# Shaping a nanobody against a response regulator receiver domain

The target is a response regulator receiver domain protein from Bacteriovoracales, and the binder is a 126-residue nanobody.

Target sequence: MATNILFVDDEEALLELIAMIFEEDVLDGKFKTNFALSGKDALKKLNSEEGKDISVLVTDINMPYLSGFELVKQVKINFPNILIYMMSAYEDQKTLEEVRMLDIKHYFNKPVDFIDLKRTIEEDVA

Starting nanobody: EVQLVESGGGLVQPGGSLRLSCAASGRTSSIFVMAWYRQAPGKGRELVAGIIGRRNTNYADSVKGRFTISRDNAKNTLYLQMNSLRPEDTAVYYCAAGDPRGVYSIEQLLGNMDYWGQGTLVTVSS

The site on the target spans helical residues, including Leu17, Met20, Ile21, Glu23, Glu24, Phe114 and Ile115, and a loop from Lys110 to Asp113. All structures and binding outcomes here are computed estimates, and none has been measured.

Numbering is sequential along each chain, and residues below are the nanobody's unless marked as the target's. Each trial modifies the working design, the best so far. The starting nanobody cannot be placed reliably on the target.

## Trial 1

What does Pro100Leu do in the CDR3 loop, where the proline's contacts are unknown?

Prediction: The variant is less likely to bind, by the model. Its placement stays uncertain, leaving no contacts to explain why.

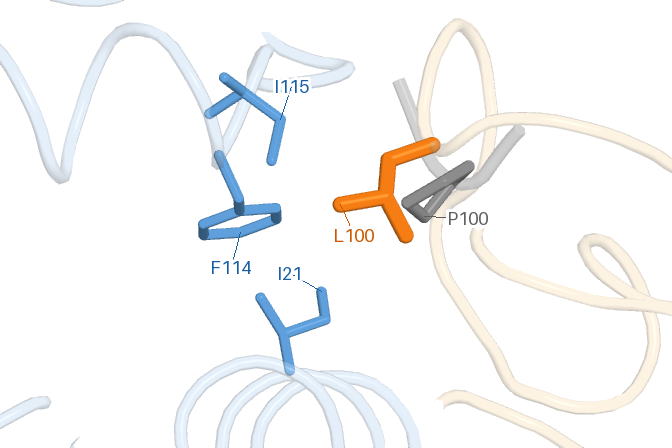
Pro100Leu is shown with the old side chain gray, the new one orange, and target Ile21, Phe114 and Ile115 blue. The close-ups each come from a single predicted structure, whose polar contacts are dashed; some don't hold up in repeat predictions, and the text doesn't count them.

## Trial 2

How about Phe32Leu in CDR1 with Ile52Phe and Arg55Leu in CDR2, all without known partners?

Prediction: The model finds binding less likely. No dependable pose emerges, and the three effects cannot be separated.

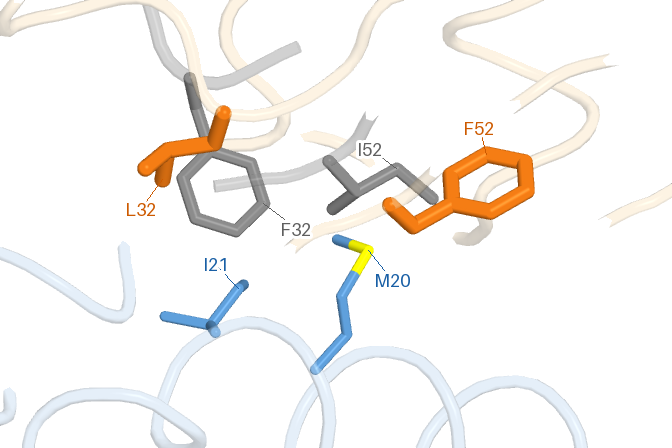
Phe32Leu and Ile52Phe appear with target Met20 and Ile21.

## Trial 3

With contacts still unknown, what follows from Arg54Tyr in CDR2 plus Arg101Tyr and Ile106Val in CDR3?

Prediction: Binding becomes less likely. Two positive charges go, which might matter near acidic target residues, but the pose is too uncertain to tell.

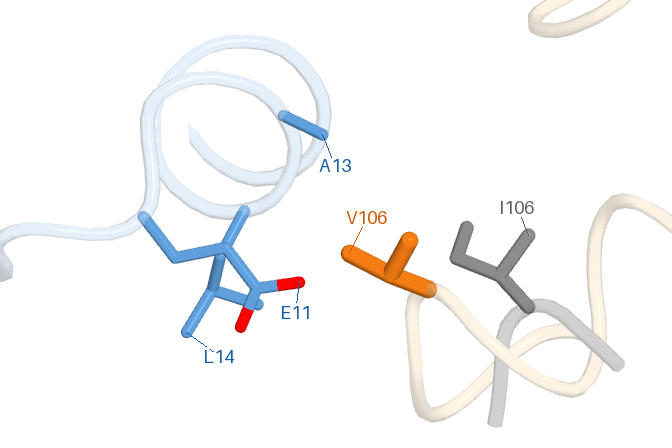
Ile106Val appears with target Glu11, Ala13 and Leu14, the old binder overlaid on the new pose.

## Trial 4

What if the unplaced nanobody takes Ile52Leu and Pro100Val?

Prediction: It is less likely to bind and still lacks a trustworthy placement. The start remains the working design.

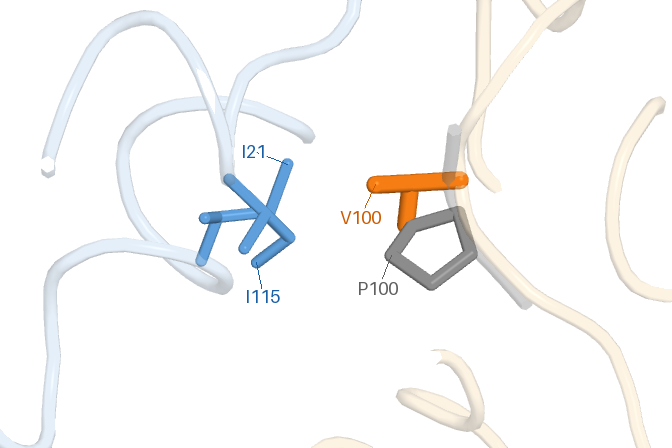
Pro100Val appears with target Ile21 and Ile115.

## Trial 5

What comes of Ser30Asp in CDR1 and Asn56His in CDR2, neither with known partners?

Prediction: The nanobody is far more likely to bind, by the model, and both swaps are kept. His56 rests against target Met20 and Glu23 and hydrogen-bonds to the glutamate, while Asp30 makes no lasting contact. A polar ring plausibly suits this boundary between greasy and charged surface, though neither swap is tested alone.

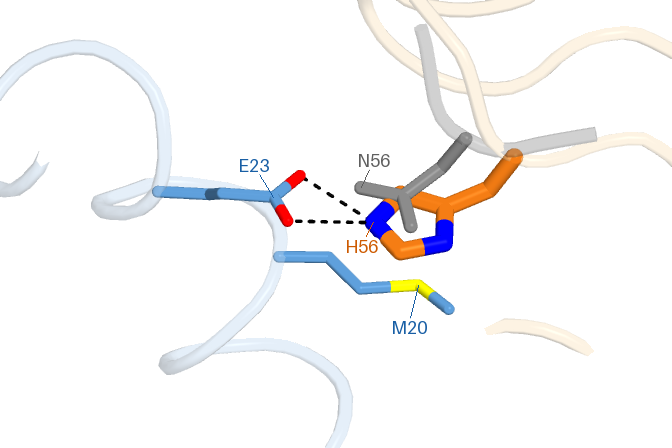
Asn56His appears with target Met20 and Glu23.

## Trial 6

Pro100 now lies against target Ile21 and Ile115. How does Pro100Asn fare?

Prediction: Binding is far less likely, and the pose becomes unreliable. Since hydrophobic leucine also loses here, proline's backbone restraint may matter beyond its nonpolar surface.

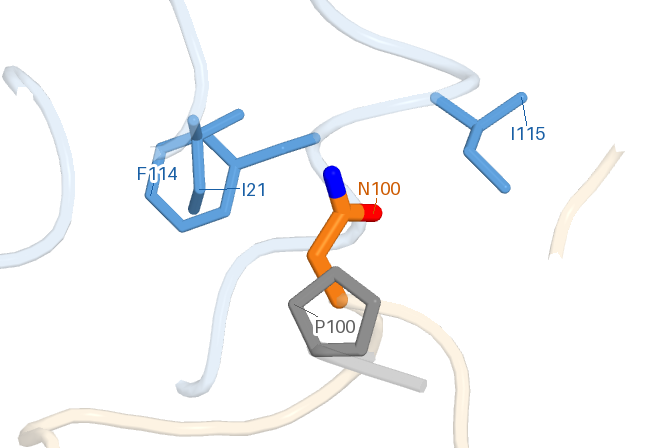
Pro100Asn appears with target Ile21, Phe114 and Ile115.

## Trial 7

Asn58 in CDR2 has no consistent target partner. What does Asn58Arg do?

Prediction: The model rates it more likely to bind, so Arg58 joins the working design. It has no consistent partner either, so contacts do not explain the gain. Longer-range attraction to the acidic target is one possibility.

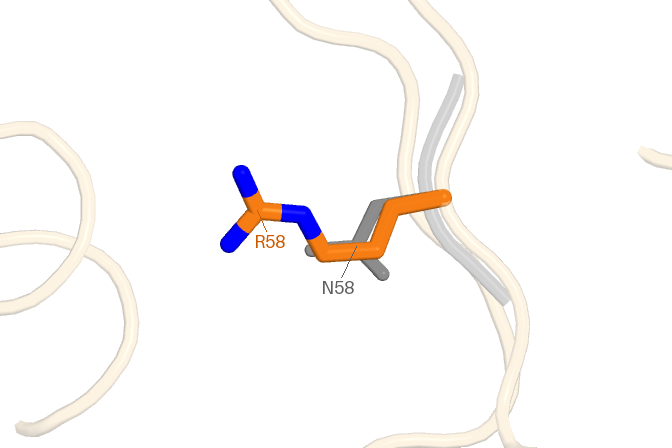
Asn58Arg is shown with no target residue near enough to draw.

## Trial 8

Gly102 in CDR3 grazes target Pro111 and Val112, while Ile106 meets target Leu17 and Met20. What about Gly102Asn with Ile106Val?

Prediction: This pair is less likely to bind. Asn102 contacts target Pro111 and forms a backbone hydrogen bond with target Val112. Val106 keeps both partners but, being smaller, may fill the space less well.

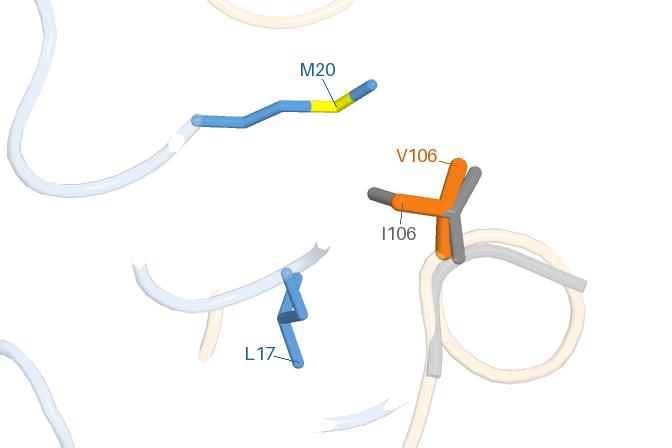
Ile106Val appears with target Leu17 and Met20.

## Trial 9

Tyr104 in CDR3 leans on target Lys110 and Pro111. What if Tyr104Asp accompanies Gly102Asn and Ile106Val?

Prediction: Binding is less likely than for the working design. Asn102 makes the same backbone bond, and Asp104 retains only target Pro111. Reduced packing could contribute, but no swap is isolated.

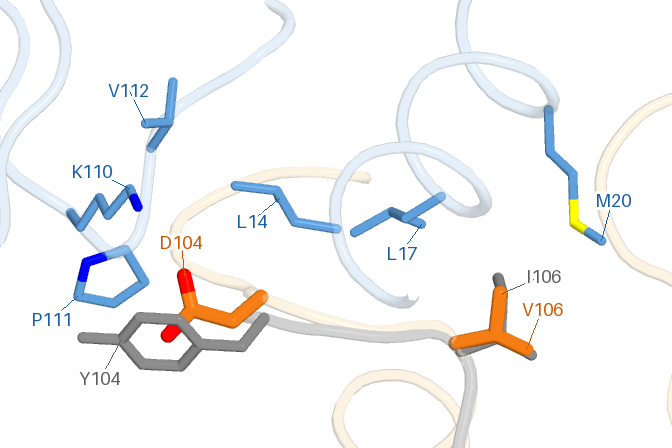
Tyr104Asp and Ile106Val appear with target Leu17, Met20, Lys110 and Pro111.

## Trial 10

Gln108 in CDR3 makes no lasting contact. How does Gln108Ser combine with Gly102Asn and Ile106Val?

Prediction: By the model, this variant is far less likely to bind. Ser108 finds no partner, and the other two behave as in trial 8. Asp99 even gains target Ile115, and Val103 target Leu17, so the contacts leave the large drop unexplained.

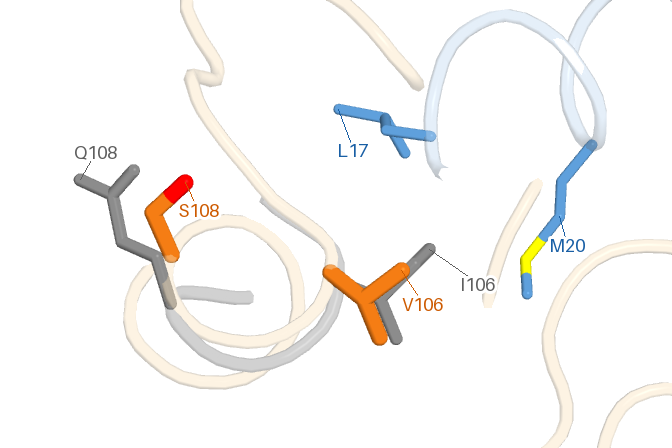
Ile106Val and Gln108Ser appear with target Leu17 and Met20.

## Trial 11

Gly102 and Tyr104 both face the target loop around Pro111. What do Gly102Ile and Tyr104Met bring?

Prediction: They make binding less likely. Met104 keeps tyrosine's partners and adds target Leu14, but Ile102 only brushes target Pro111, and Arg101 loses target Ile115. A branched residue replacing glycine may shift CDR3.

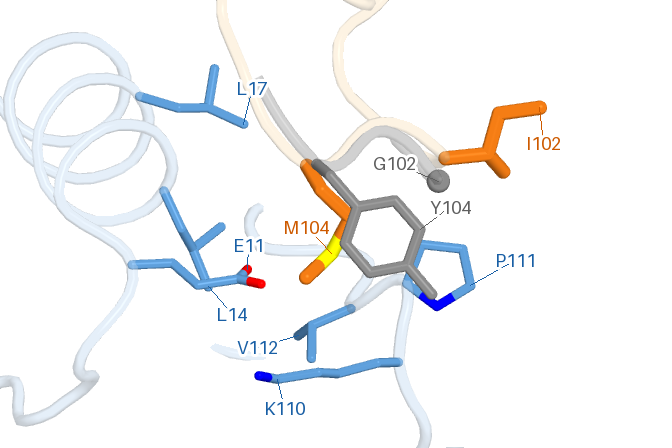
Tyr104Met and Gly102Ile appear with target Leu14, Lys110, Pro111 and Val112.

## Trial 12

His56 contacts target Met20 and Glu23, and Arg101 contacts target Asp113 and Ile115. What happens with His56Asn and Arg101Trp?

Prediction: The modelled likelihood of binding falls sharply. Asn56 keeps target Met20 and the hydrogen bond but stops packing against target Glu23. Trp101 retains target Asp113, while it and Pro100 both lose target Ile115. Thinner packing and the missing positive charge may both contribute.

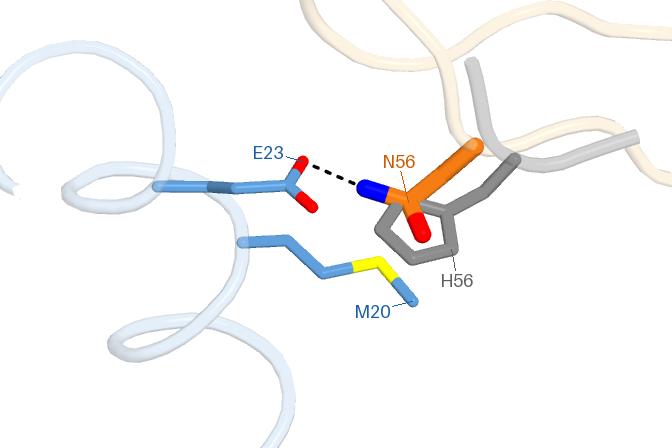
His56Asn appears with target Met20 and Glu23.

## Trial 13

Arg55 skims target Glu23 and Leu27, and Tyr104 meets target Lys110 and Pro111. How do Arg55Lys and Tyr104Phe compare?

Prediction: The result is less likely to bind. Phe104 keeps both partners, while Lys55 skims only target Glu23. Arginine's reach or tyrosine's hydroxyl may count, but the contacts say little.

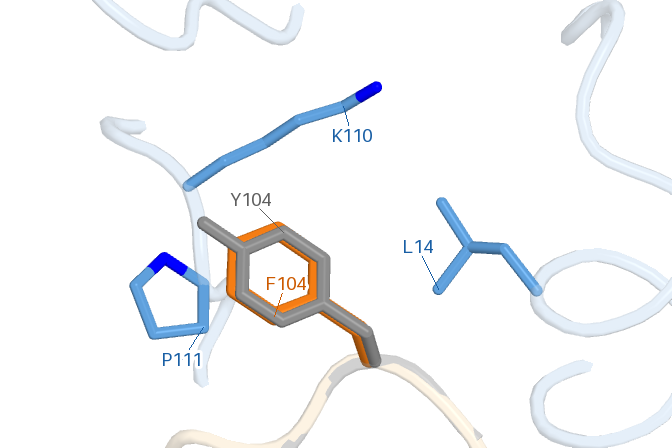
Tyr104Phe appears with target Leu14, Lys110 and Pro111.

## Trial 14

Ile52 touches target Met20, Pro100 target Ile21 and Ile115, and Gly102 grazes the target loop. What of Ile52Leu, Pro100Ile and Gly102Asp?

Prediction: Binding is much less likely, by the model. Ile100 and Asp102 gain backbone bonds to target Phe114 and Val112, respectively, yet Leu52 loses target Met20 and Tyr104 loses target Lys110. Asp102 also sits near target Asp113, where like charges probably repel.

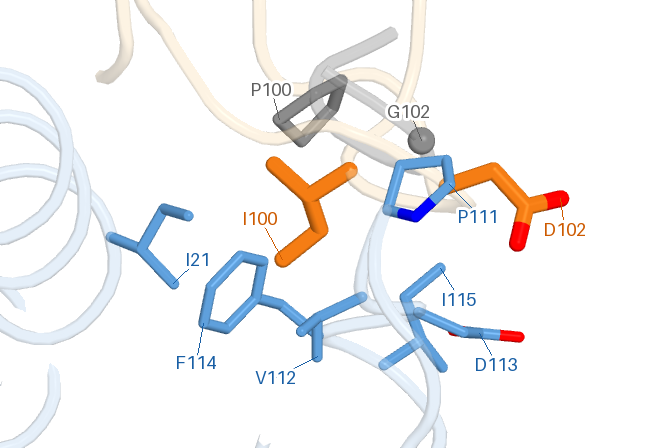
Pro100Ile and Gly102Asp appear with target Ile21, Val112, Asp113 and Phe114.

## Trial 15

Arg55 lightly meets target Glu23 and Leu27, and Pro100 sits on the two target isoleucines. Where do Arg55Lys and Pro100Leu lead?

Prediction: The nanobody is far less likely to bind and can no longer be placed with confidence. This fits a shaping role for proline, although Lys55 may share responsibility.

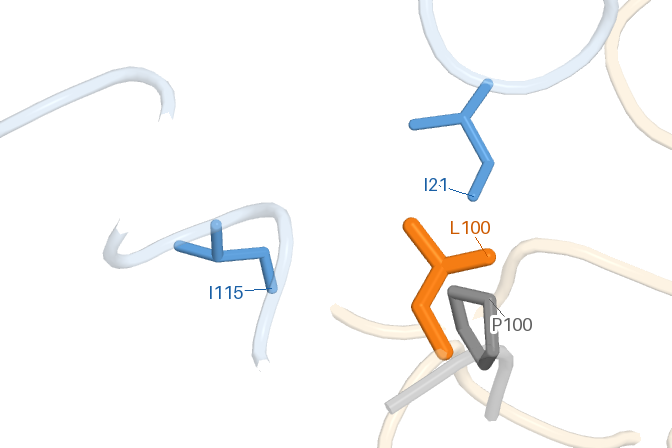
Pro100Leu appears with target Ile21 and Ile115.

## Trial 16

Arg101 lies along target Asp113 and Ile115, with Gly102 beside target Pro111 and Val112. What do Arg101Trp and Gly102Tyr do?

Prediction: Binding becomes far less likely, with no reliable pose. Two adjacent aromatics may be too bulky here.

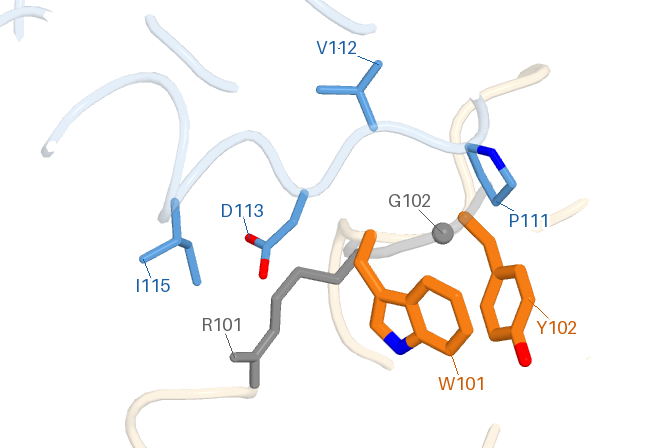
Arg101Trp and Gly102Tyr appear with target Pro111, Val112, Asp113 and Ile115.

## Trial 17

Asp99 in CDR3 has no stable partner, while Gly102 and Tyr104 border target Pro111. How do Asp99Thr, Gly102Asn and Tyr104Asp fare?

Prediction: The variant is more likely to bind, by the model, and all three swaps are kept. Thr99 brushes target Ile115, Asn102 bonds backbone to backbone with target Val112, and Asp104 rests on target Pro111. Pro100 gains a backbone bond to target Phe114, while Asp30 reaches target Ile115 and Val103 target Leu17.

Trial 9 shares two of these swaps, so the difference lies in gaining Thr99, keeping Ile106, or both. Removing the charge at 99 may help CDR3 settle.

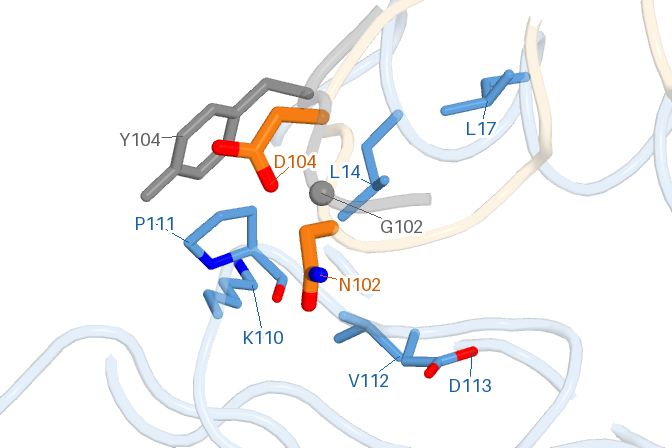
Tyr104Asp and Gly102Asn appear with target Lys110, Pro111, Val112 and Asp113.

## Trial 18

His56 meets target Met20 and Glu23, Pro100 target Ile21, Phe114 and Ile115, and Asp104 target Pro111. What follows from His56Asn, Pro100Ile and Asp104Gly?

Prediction: The model makes binding far less likely. Asn56 keeps its hydrogen bond to target Glu23 but loses packing there, and Arg55 loses its salt bridge to that residue. Ile100 adds packing against target Phe114, while Gly104 only grazes target Ala13, Leu14 and Leu17. A looser CDR2 and a more flexible CDR3 are plausible causes.

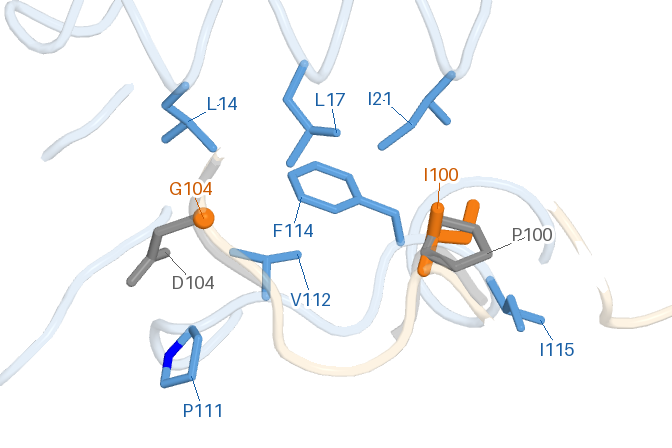
Pro100Ile and Asp104Gly appear with target Leu17, Ile21, Pro111 and Phe114.

## What does this target want?

The best design comes from trial 17 and carries Ser30Asp, Asn56His, Asn58Arg, Asp99Thr, Gly102Asn and Tyr104Asp. By the model, it is far more likely to bind than the start, with moderate confidence in its interface.

Final nanobody: EVQLVESGGGLVQPGGSLRLSCAASGRTSDIFVMAWYRQAPGKGRELVAGIIGRRHTRYADSVKGRFTISRDNAKNTLYLQMNSLRPEDTAVYYCAAGTPRNVDSIEQLLGNMDYWGQGTLVTVSS

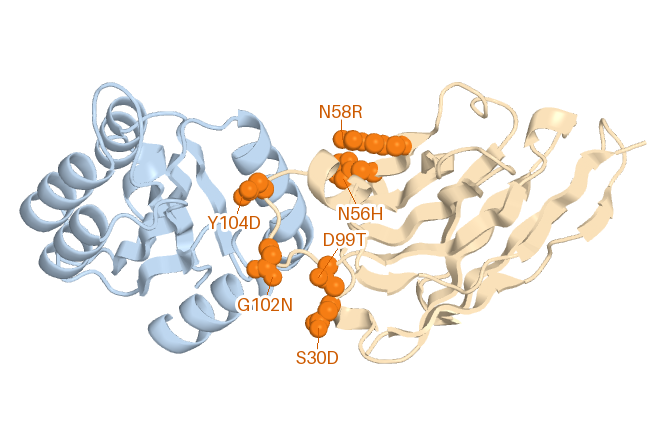
The final complex shows the target pale blue, the binder pale orange, and side chains changed from the start as orange spheres.

The predictions favor hydrophobic cover for target Leu17, Met20 and Ile21, supplied by Phe32, Ile52, Pro100, Val103 and Ile106. Alongside it, CDR3 pairs with the target backbone: Pro100 with target Phe114, and Asn102 and Val103 with target Val112.

At the acidic rim, they favor positive charges and hydrogen-bond donors. Arg54, Arg55 and Arg101 form salt bridges with target Glu24, Glu23 and Asp113, respectively, and His56 both packs and hydrogen-bonds. Arg58 helps without a steady contact.

They argue most directly against replacing Pro100. With less certainty, because these swaps come in groups, they also disfavor aromatics at 101, bulky or acidic residues at 102, valine at 106 and a return to asparagine at 56.